# Nanobody Changes Against Ribosomal Protein uL22: Questions and Predictions

The target is large ribosomal subunit protein uL22 from Corynebacterium diphtheriae, and the binder is a nanobody, numbered here sequentially along its chain.

Target sequence: MSEAITSARATARFVRVSPMKARRVIDLVRGKSVEEALAILKYAPQAASEPVAKVVASAAANAENNFGLDRRSLVVSEAFADEGPTMRRFSPRAQGRAFQIRKRTSHITIVVESQKEGAK

Starting nanobody sequence: QVQLVETGGGLVQAGGSLRLSCATSGFISRSYRMGWYRQAPGKERELVASIYSGGTTYYADSVKGRFTISRDNAKNTISLEMNSLKPDDTAVYYCNIRNTGYNGPDNWGQGTQVTVSS

This is the structural model for those sequences.
């Protein structure tokens, strides 16, 4: 039985957005064509839209570069965010002291795939 | 792994219509890709139609404009509406579901026979 589907993926690690915020944006593009996904993300107001769009574009580029797939045939098949480490940031020491700012991070993964039947 | 039961096949005259249904043991709302395949005697199983969780569909060229795939999360079913049937559509039809995180081998049930007479 031949496999009719070819996929590629990309992951951005240590993205400075919380997993919850990343997942809200990711939900907008899961199961959409890559063209639709990038259009949605271009106009979405959320801060996480830009990093998610970069990962979608990277997955599509991997599909094109590694398998010769047409970008127009790609669908976002899987999309998820894993929790990354909480990063600490320190403010300038203007008065001889510093204070911590804690920033959550995410690892964002996008899988794209193309339906393939015969020489399509 | 989910269990898949295809129904709705039968004998129909060319130009007729059938609606296939696939009941699943898992929730299809958690599936990222669902599809219908068919296999005629002596031929390889071929993908007929797919639907993704976000609504994107794919159809084989041989069925475009005649077949429509749909899903019903509330009934936990996937359907294939087949119109303008041709004798070349005669085959056993199978459904298949891919859930996020499942990497085991594809599991095929018995399928449902569709026979189109002239």
């Amino acid at each position: 039985m031949s496999e009719a589907i070819t996929s590629a993926r990309a992951t951005a690690r240590f993205v400075r957005v919380s997993p919850m915020k990343a997942r809200r944006v990711i939900d907008l593009v899961r199961g959409k064509s890559v063209e639709e996904a990038l259009a949605i993300l271009k106009y979405a107001p959320q801060a996480a839209s830009e990093p998610v769009a970069k990962v979608v574009a990277s997955a599509a580029a991997n599909a094109e570069n590694n398998f010769g797939l047409d970008r127009r045939s790609l669908v976002v098949s899987e999309a998820f965010a894993d929790e990354g480490p909480t990063m600490r940031r320190f403010s300038p020491r203007a008065q001889g002291r510093a204070f911590q700012i804690r920033k959550r991070t995410s690892h964002i993964t996008i899988v794209v795939e193309s339906q393939k039947e015969g020489a399509k | 792994q989910v269990q898949l039961v295809e129904t709705g096949g039968g004998l129909v005259q060319a130009g007729g219509s059938l609606r296939l249904s696939c009941a699943t043991s898992g929730f299809i709302s958690r599936s990222y890709r669902m599809g219908w395949y068919r296999q005629a005697p002596g031929k390889e199983r071929e993908l007929v139609a797919s639907i993704y969780s976000g609504g994107t569909t794919y159809y084989a060229d041989s069925v475009k404009g005649r077949f429509t795939i749909s899903r019903d999360n509330a009934k936990n079913t996937i359907s294939l509406e087949m119109n303008s049937l041709k004798p070349d559509d005669t085959a056993v039809y199978y459904c298949n579901i891919r859930n996020t995180g499942y990497n085991g081998p594809d599991n095929w049930g018995q399928g449902t026979q569709v026979t189109v007479s002239s």

All structures and outcomes here are computed, not measured: each verdict on binding reflects how a structure prediction model rated the interface.

## 1. Y52R in CDR2

What happens when Tyr52, in the second binding loop of the starting design, becomes arginine?

Prediction: the variant ranks worse, and the starting design stays the incumbent. The model finds no trustworthy placement on the target for either version, so there are no contacts to explain the drop. What Tyr52 does at the interface cannot yet be said.

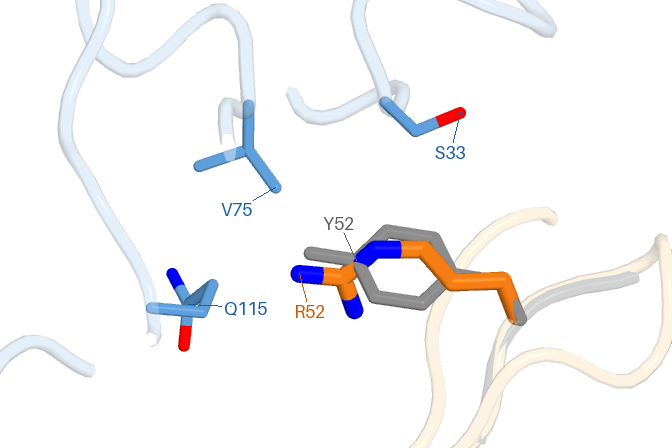
Close-up of Y52R, with the old binder laid onto the new pose: old side chain gray, new one orange, and target residues Ser33, Val75 and Gln115 blue. Here and below, any dashes link polar atoms that lie close in one sampled model; the text counts only contacts that most of the models share.

## 2. Y32L in CDR1

Does trading the aromatic ring of Tyr32, in the first binding loop, for the smaller, greasy side chain of leucine help?

Prediction: it is expected to hurt, so Tyr32 stays. Again neither version settles into a dependable pose, and the contacts offer no reason.

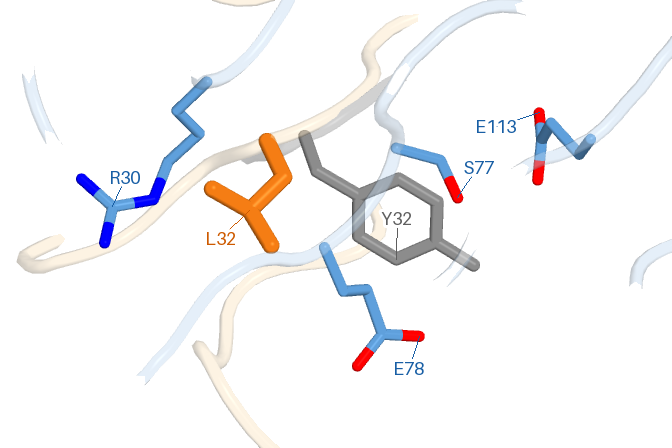
Close-up of Y32L with target residues Arg30, Ser77, Glu78 and Glu113.

## 3. T56N in CDR2

Thr56 carries a hydroxyl and a methyl group. Is asparagine, with its polar amide, a good replacement?

Prediction: the variant is inferior by the score, and threonine is kept. With no reliable pose before or after, the cause stays open.

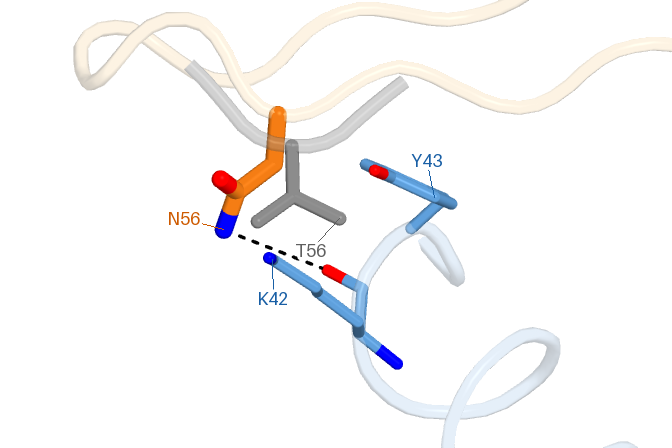
Close-up of T56N, with the old binder laid onto the new pose and target residues Lys42 and Tyr43 drawn.

## 4. N103R in CDR3

What does a positive charge do at position 103, in the third binding loop, where the incumbent has neutral asparagine?

Prediction: the variant ranks better and becomes the incumbent. Asn103 had no dependable contacts to describe, because the starting design had no dependable pose. Now the model commits to one, in which Arg103 forms a salt bridge with the target's Glu78. The new side chain also lies close to the target's Arg9, a like charge that should count against it. The likely reason for the net gain is the attraction between opposite charges at Glu78.

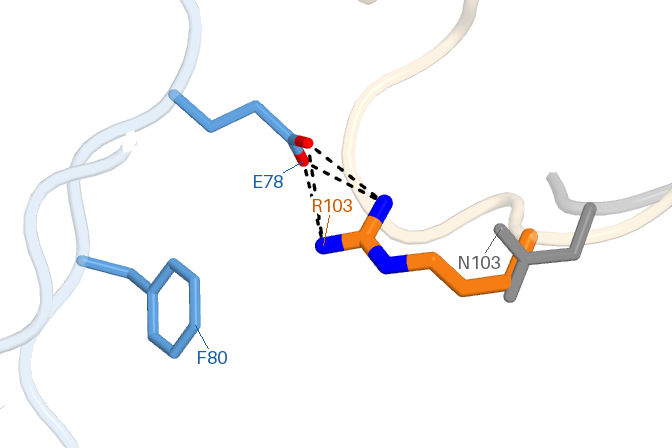
Close-up of N103R with target residues Glu78 and Phe80.

## 5. G101D in CDR3

With Arg103 in place, can Gly101, two residues earlier in the same loop, take an acidic side chain?

Prediction: the change is predicted to destabilize the complex, and glycine stays. In the incumbent, the backbone of Gly101 hydrogen-bonds to the target's Glu78. With aspartate, the confident pose is gone. Perhaps there is little room here for any side chain, since glycine has almost none.

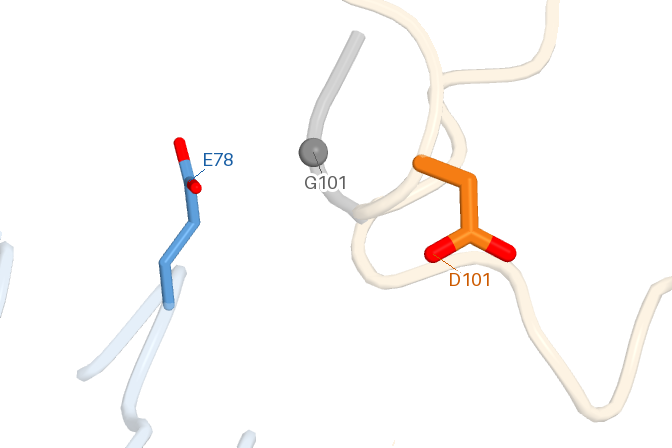
Close-up of G101D with target residue Glu78.

## 6. Y52R in CDR2, with Arg103 present

The first change returns on a different background. How does Y52R fare now that the incumbent carries Arg103?

Prediction: it ranks far worse and is not kept. This time the loss can be read. Tyr52 packs against the target's Gly31, Val75, Ser77, Glu113 and Gln115, and hydrogen-bonds to Glu113 and Gln115. The arginine variant has no confident pose. Arginine could in principle attract Glu113, but it lacks the tyrosine's aromatic ring, which probably matters more.

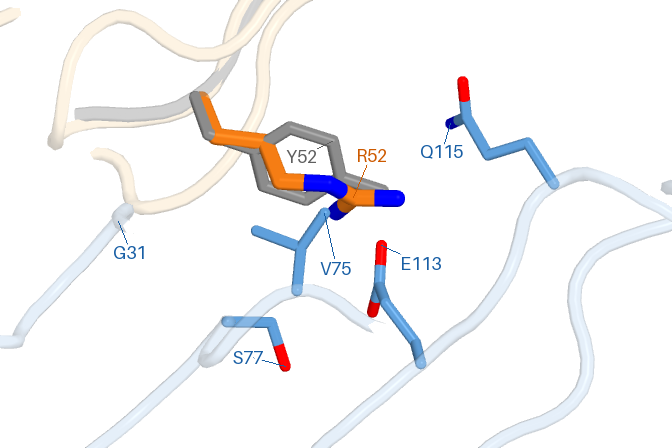
Close-up of Y52R, with the variant laid onto the earlier design's pose and target residues Gly31, Val75, Ser77, Glu113 and Gln115 drawn.

## 7. Y52F in CDR2

Phenylalanine keeps the ring of Tyr52 and drops only the hydroxyl. Is the ring enough?

Prediction: apparently not, as the variant is far inferior by the score and tyrosine remains. The incumbent's packing and its hydrogen bonds to Glu113 and Gln115 give way to an interface the model cannot place with confidence. Because phenylalanine differs only by the missing hydroxyl, that polar group is the likely loss.

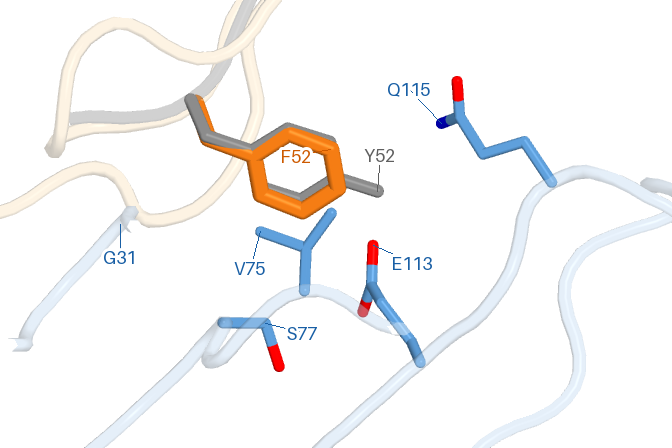
Close-up of Y52F, with the variant laid onto the earlier design's pose and target residues Gly31, Val75, Ser77, Glu113 and Gln115 drawn.

## 8. Y52D and S53Y in CDR2

Two neighbors change together: Tyr52 becomes aspartate and Ser53 becomes tyrosine. Can a ring at 53 stand in for the one at 52?

Prediction: the predicted effect is strongly negative, and both changes are dropped. Tyr52 had its broad contacts to lose, while Ser53 only grazed the target's Arg30 and Gly31. The variant yields no reliable pose. Aspartate brings a negative charge toward Glu113, a plausible source of trouble, but the pair does not show which change does the harm.

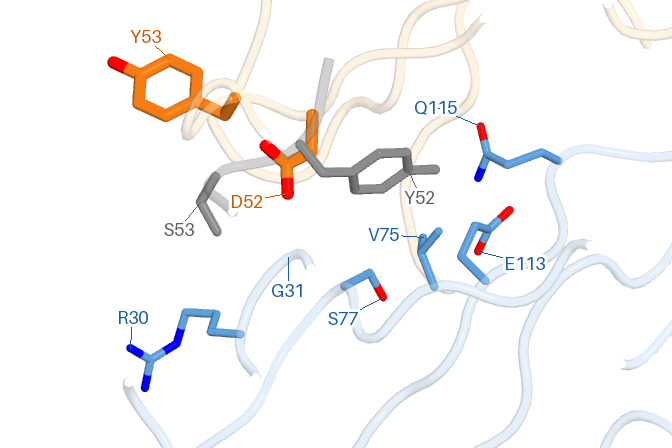
Close-up of Y52D and S53Y with target residues Arg30, Gly31, Val75, Ser77, Glu113 and Gln115.

## 9. S53T in CDR2

Now Ser53 changes alone, to threonine, which keeps the hydroxyl and adds a methyl group. Is so small a step tolerated?

Prediction: no, it ranks far worse, and serine stays. Ser53 makes only slight contact with the target's Arg30 and Gly31, yet the confident pose disappears with threonine. Added bulk may be the problem, though such light contacts hardly account for so large a drop.

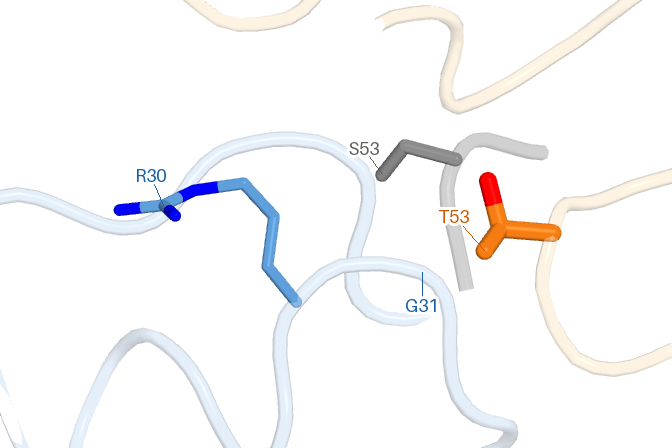
Close-up of S53T with target residues Arg30 and Gly31.

## 10. R33S in CDR1 and G101K in CDR3

What if Arg33 shrinks to serine while Gly101 gains a long, positively charged lysine side chain?

Prediction: the pair is expected to hurt, and the incumbent keeps Arg33 and Gly101. Arg33 packs on the target's Ile5 and Glu113 and forms a salt bridge with Glu113; Gly101 offers its backbone hydrogen bond to Glu78. Neither replacement has a dependable contact. Serine has no charge to pair with Glu113, a likely part of the loss, but the two effects cannot be separated.

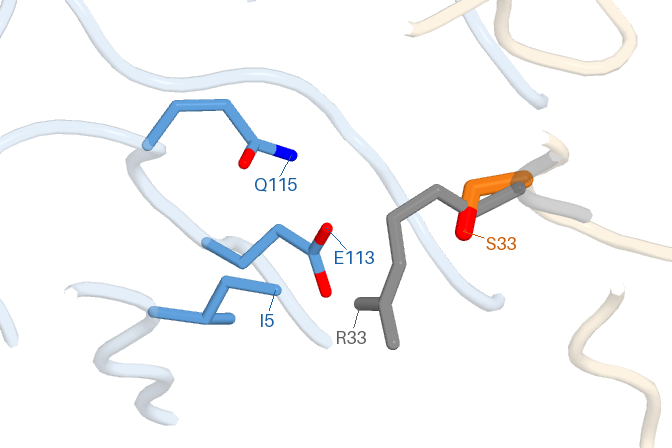
Close-up of R33S with target residues Ile5, Glu113 and Gln115.

## 11. S50Y and S53R in CDR2

Can two small serines in the second loop give way to larger side chains, tyrosine at 50 and arginine at 53?

Prediction: this variant ranks far worse, so both serines remain. Ser50 hydrogen-bonds to the target's Gln115, and Ser53 lies lightly against Arg30 and Gly31. Afterward no confident pose is left. Both replacements are much bulkier than serine, which may crowd the interface, but the blame cannot be divided between them.

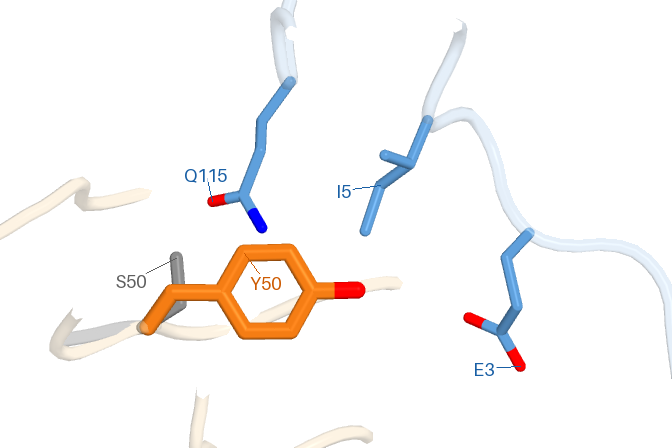
Close-up of S50Y, with the variant laid onto the earlier design's pose and target residues Glu3, Ile5 and Gln115 drawn.

## 12. Y32I in CDR1

Position 32 comes up again, now with Arg103 present. Does isoleucine, branched and nonpolar, suit it?

Prediction: the variant is superior by the score and becomes the incumbent. Tyr32 packs on the target's Ser77 and Glu78; Ile32 packs on Arg30 and Ser77, and the whole pose shifts. Arg98 gains a salt bridge with Glu113 as Arg33 loses its own, while Leu47 and Ser50 let go of Gln115. These exchanges do not clearly explain the improvement.

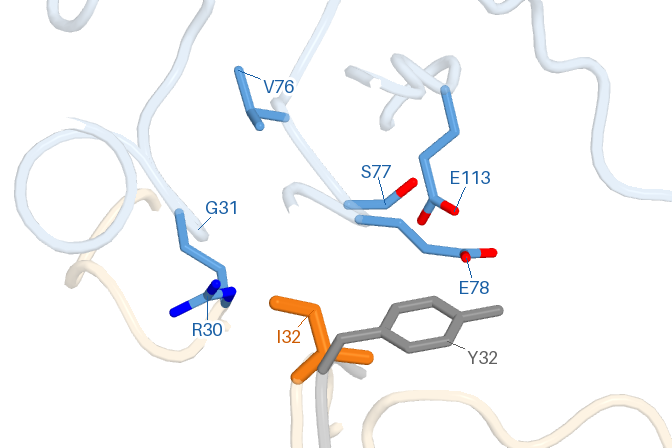
Close-up of Y32I with target residues Arg30, Gly31, Val76, Ser77, Glu78 and Glu113.

## 13. T57L and Y58S in CDR2

What follows when Thr57 becomes leucine and its neighbor Tyr58 becomes serine?

Prediction: the complex is predicted to be strongly destabilized, and neither change is kept. Tyr58 packs on the target's Gln115 and Lys116, whereas Ser58 only brushes Gln115. Thr57 had a faint touch on Gln115, and Leu57 has no steady contact. The Glu113 salt bridge also passes from Arg98 back to Arg33, and Leu47 regains Gln115. Serine is probably too small to replace the tyrosine's packing, though the changes are not tested apart.

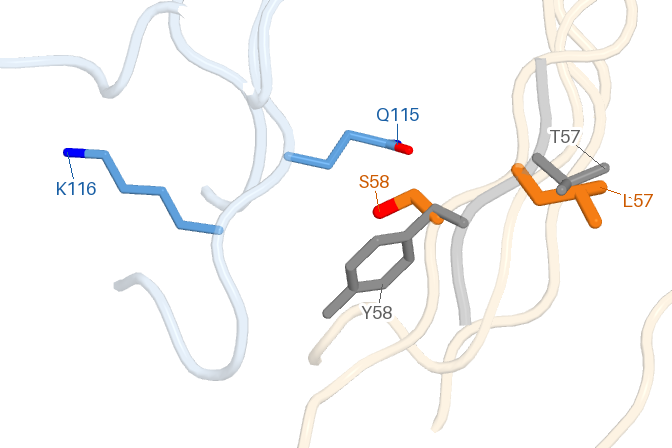
Close-up of Y58S and T57L with target residues Gln115 and Lys116.

## 14. Y52F in CDR2, with Ile32 present

The pose has moved since phenylalanine was last tried at 52. Is the hydroxyl still needed?

Prediction: it seems so, because the variant again ranks far worse and Tyr52 stays. In the shifted pose Tyr52 packs on the target's Gly31, Val75 and Glu113 and hydrogen-bonds to Glu113. Phenylalanine leaves no confident pose, which again points to the lost hydroxyl.

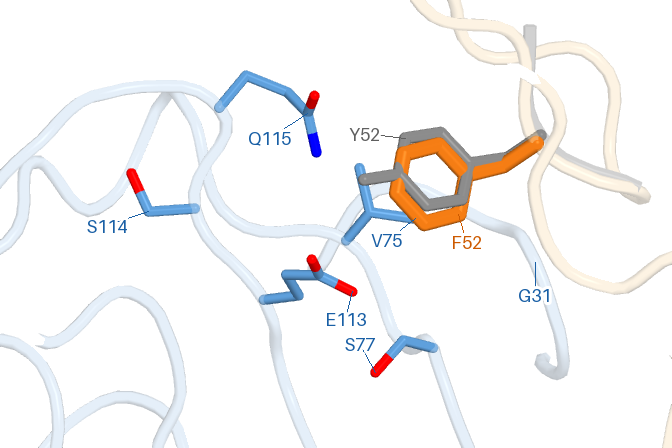
Close-up of Y52F with target residues Gly31, Val75, Ser77, Glu113, Ser114 and Gln115.

## 15. M34L in CDR1 and D106L in CDR3

Two positions become leucine at once: Met34 and the acidic Asp106. Is more nonpolar character welcome?

Prediction: the combined effect is positive, and the incumbent now carries both changes. Position 34 has no steady target contact before or after. Asp106 packs on the target's Ser2, while Leu106 packs on Ala119, a nonpolar partner that suits leucine. Ile32 loses its contact with Arg30. The contacts draw attention to 106, but neither change is isolated.

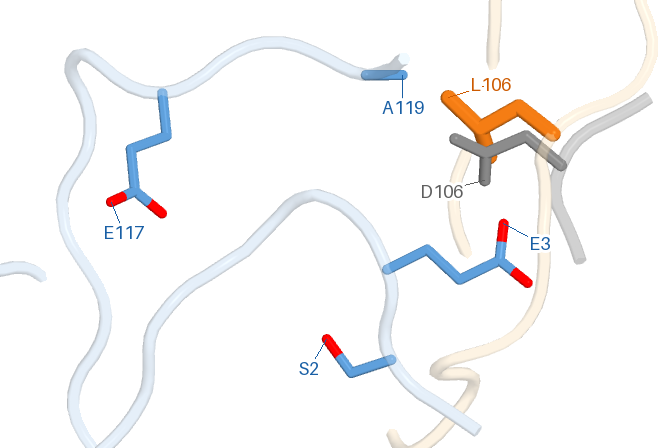
Close-up of D106L with target residues Ser2, Glu3, Glu117 and Ala119.

## 16. S53W in CDR2

Could a large aromatic side chain at 53 turn a slight contact into a substantial one?

Prediction: the change is expected to hurt badly, and serine stays. Ser53 still only skims the target's Arg30 and Gly31, and tryptophan costs the model its confident pose. As with threonine, extra size is a plausible culprit.

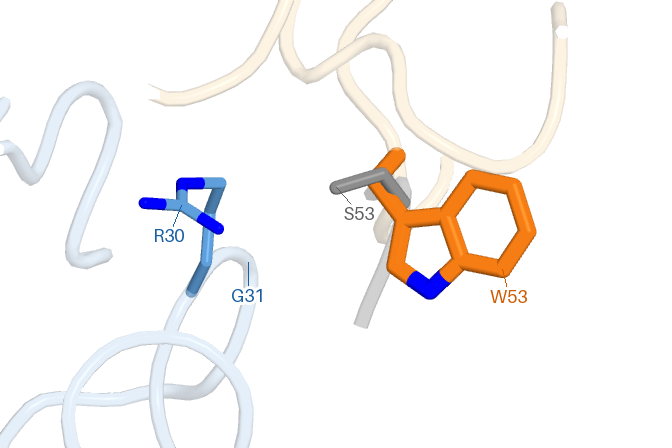
Close-up of S53W with target residues Arg30 and Gly31.

## 17. P105G in CDR3

Pro105 sits beside Leu106. What happens when this rigid residue becomes glycine, the most flexible one?

Prediction: the variant ranks worse, and proline is retained. Residue 105 has no steady target contact in either version, but Leu106 loses Ala119 and Arg103 again lies near the target's Arg9. Arg33 does gain a salt bridge with Glu117. A looser loop may hold its neighbors less well.

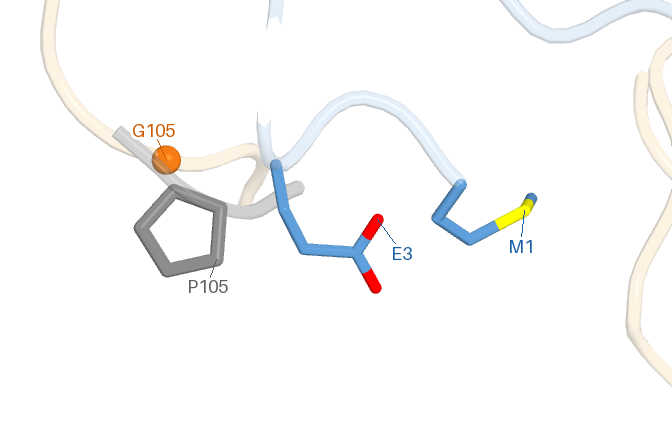
Close-up of P105G with target residues Met1 and Glu3.

## The best design and what this target wants

The best design carries N103R, Y32I, M34L and D106L. It ranks far better than the start, and its predicted interface is moderately confident.

Final nanobody sequence: QVQLVETGGGLVQAGGSLRLSCATSGFISRSIRLGWYRQAPGKERELVASIYSGGTTYYADSVKGRFTISRDNAKNTISLEMNSLKPDDTAVYYCNIRNTGYRGPLNWGQGTQVTVSS

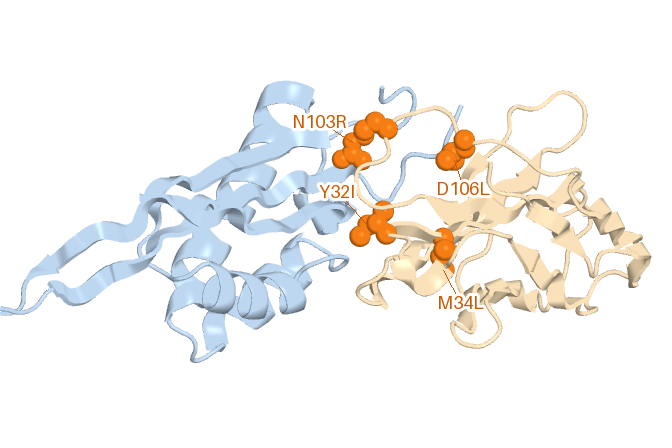
The whole final complex, with the target pale blue, the binder pale orange, and the side chains that differ from the start shown as orange spheres.

The predictions favor a binder that answers the target's acidic residues with positive charge: Arg103 pairs with Glu78, and Arg98 with Glu113. Arg33 also seems worth keeping, though its replacement was tried only alongside G101K.

Position 52 calls for tyrosine, ring and hydroxyl together. Arginine and phenylalanine both fail there, and aspartate fails in a pair. Tyr58 appears useful for packing on Gln115 and Lys116, with the caveat that it changed together with Thr57. Thr56 is best kept: its side chain hydrogen-bonds to Glu36 and to the backbone of Ser33 in the final model.

Small residues matter too. Position 53 favors serine, since threonine and tryptophan each rank far worse alone, as do the pairs containing tyrosine or arginine. Position 101 favors glycine, although lysine was tested only in a pair.

Nonpolar side chains suit position 32, as isoleucine, and probably 106, as leucine near Ala119. Leucine at 32 ranked worse, but on the starting background, so the two are not directly comparable. Pro105 is worth keeping beside Leu106. Above all, the predictions advise against bulk at 53, side chains at 101, and any substitute for Tyr52 that gives up its ring or its hydroxyl.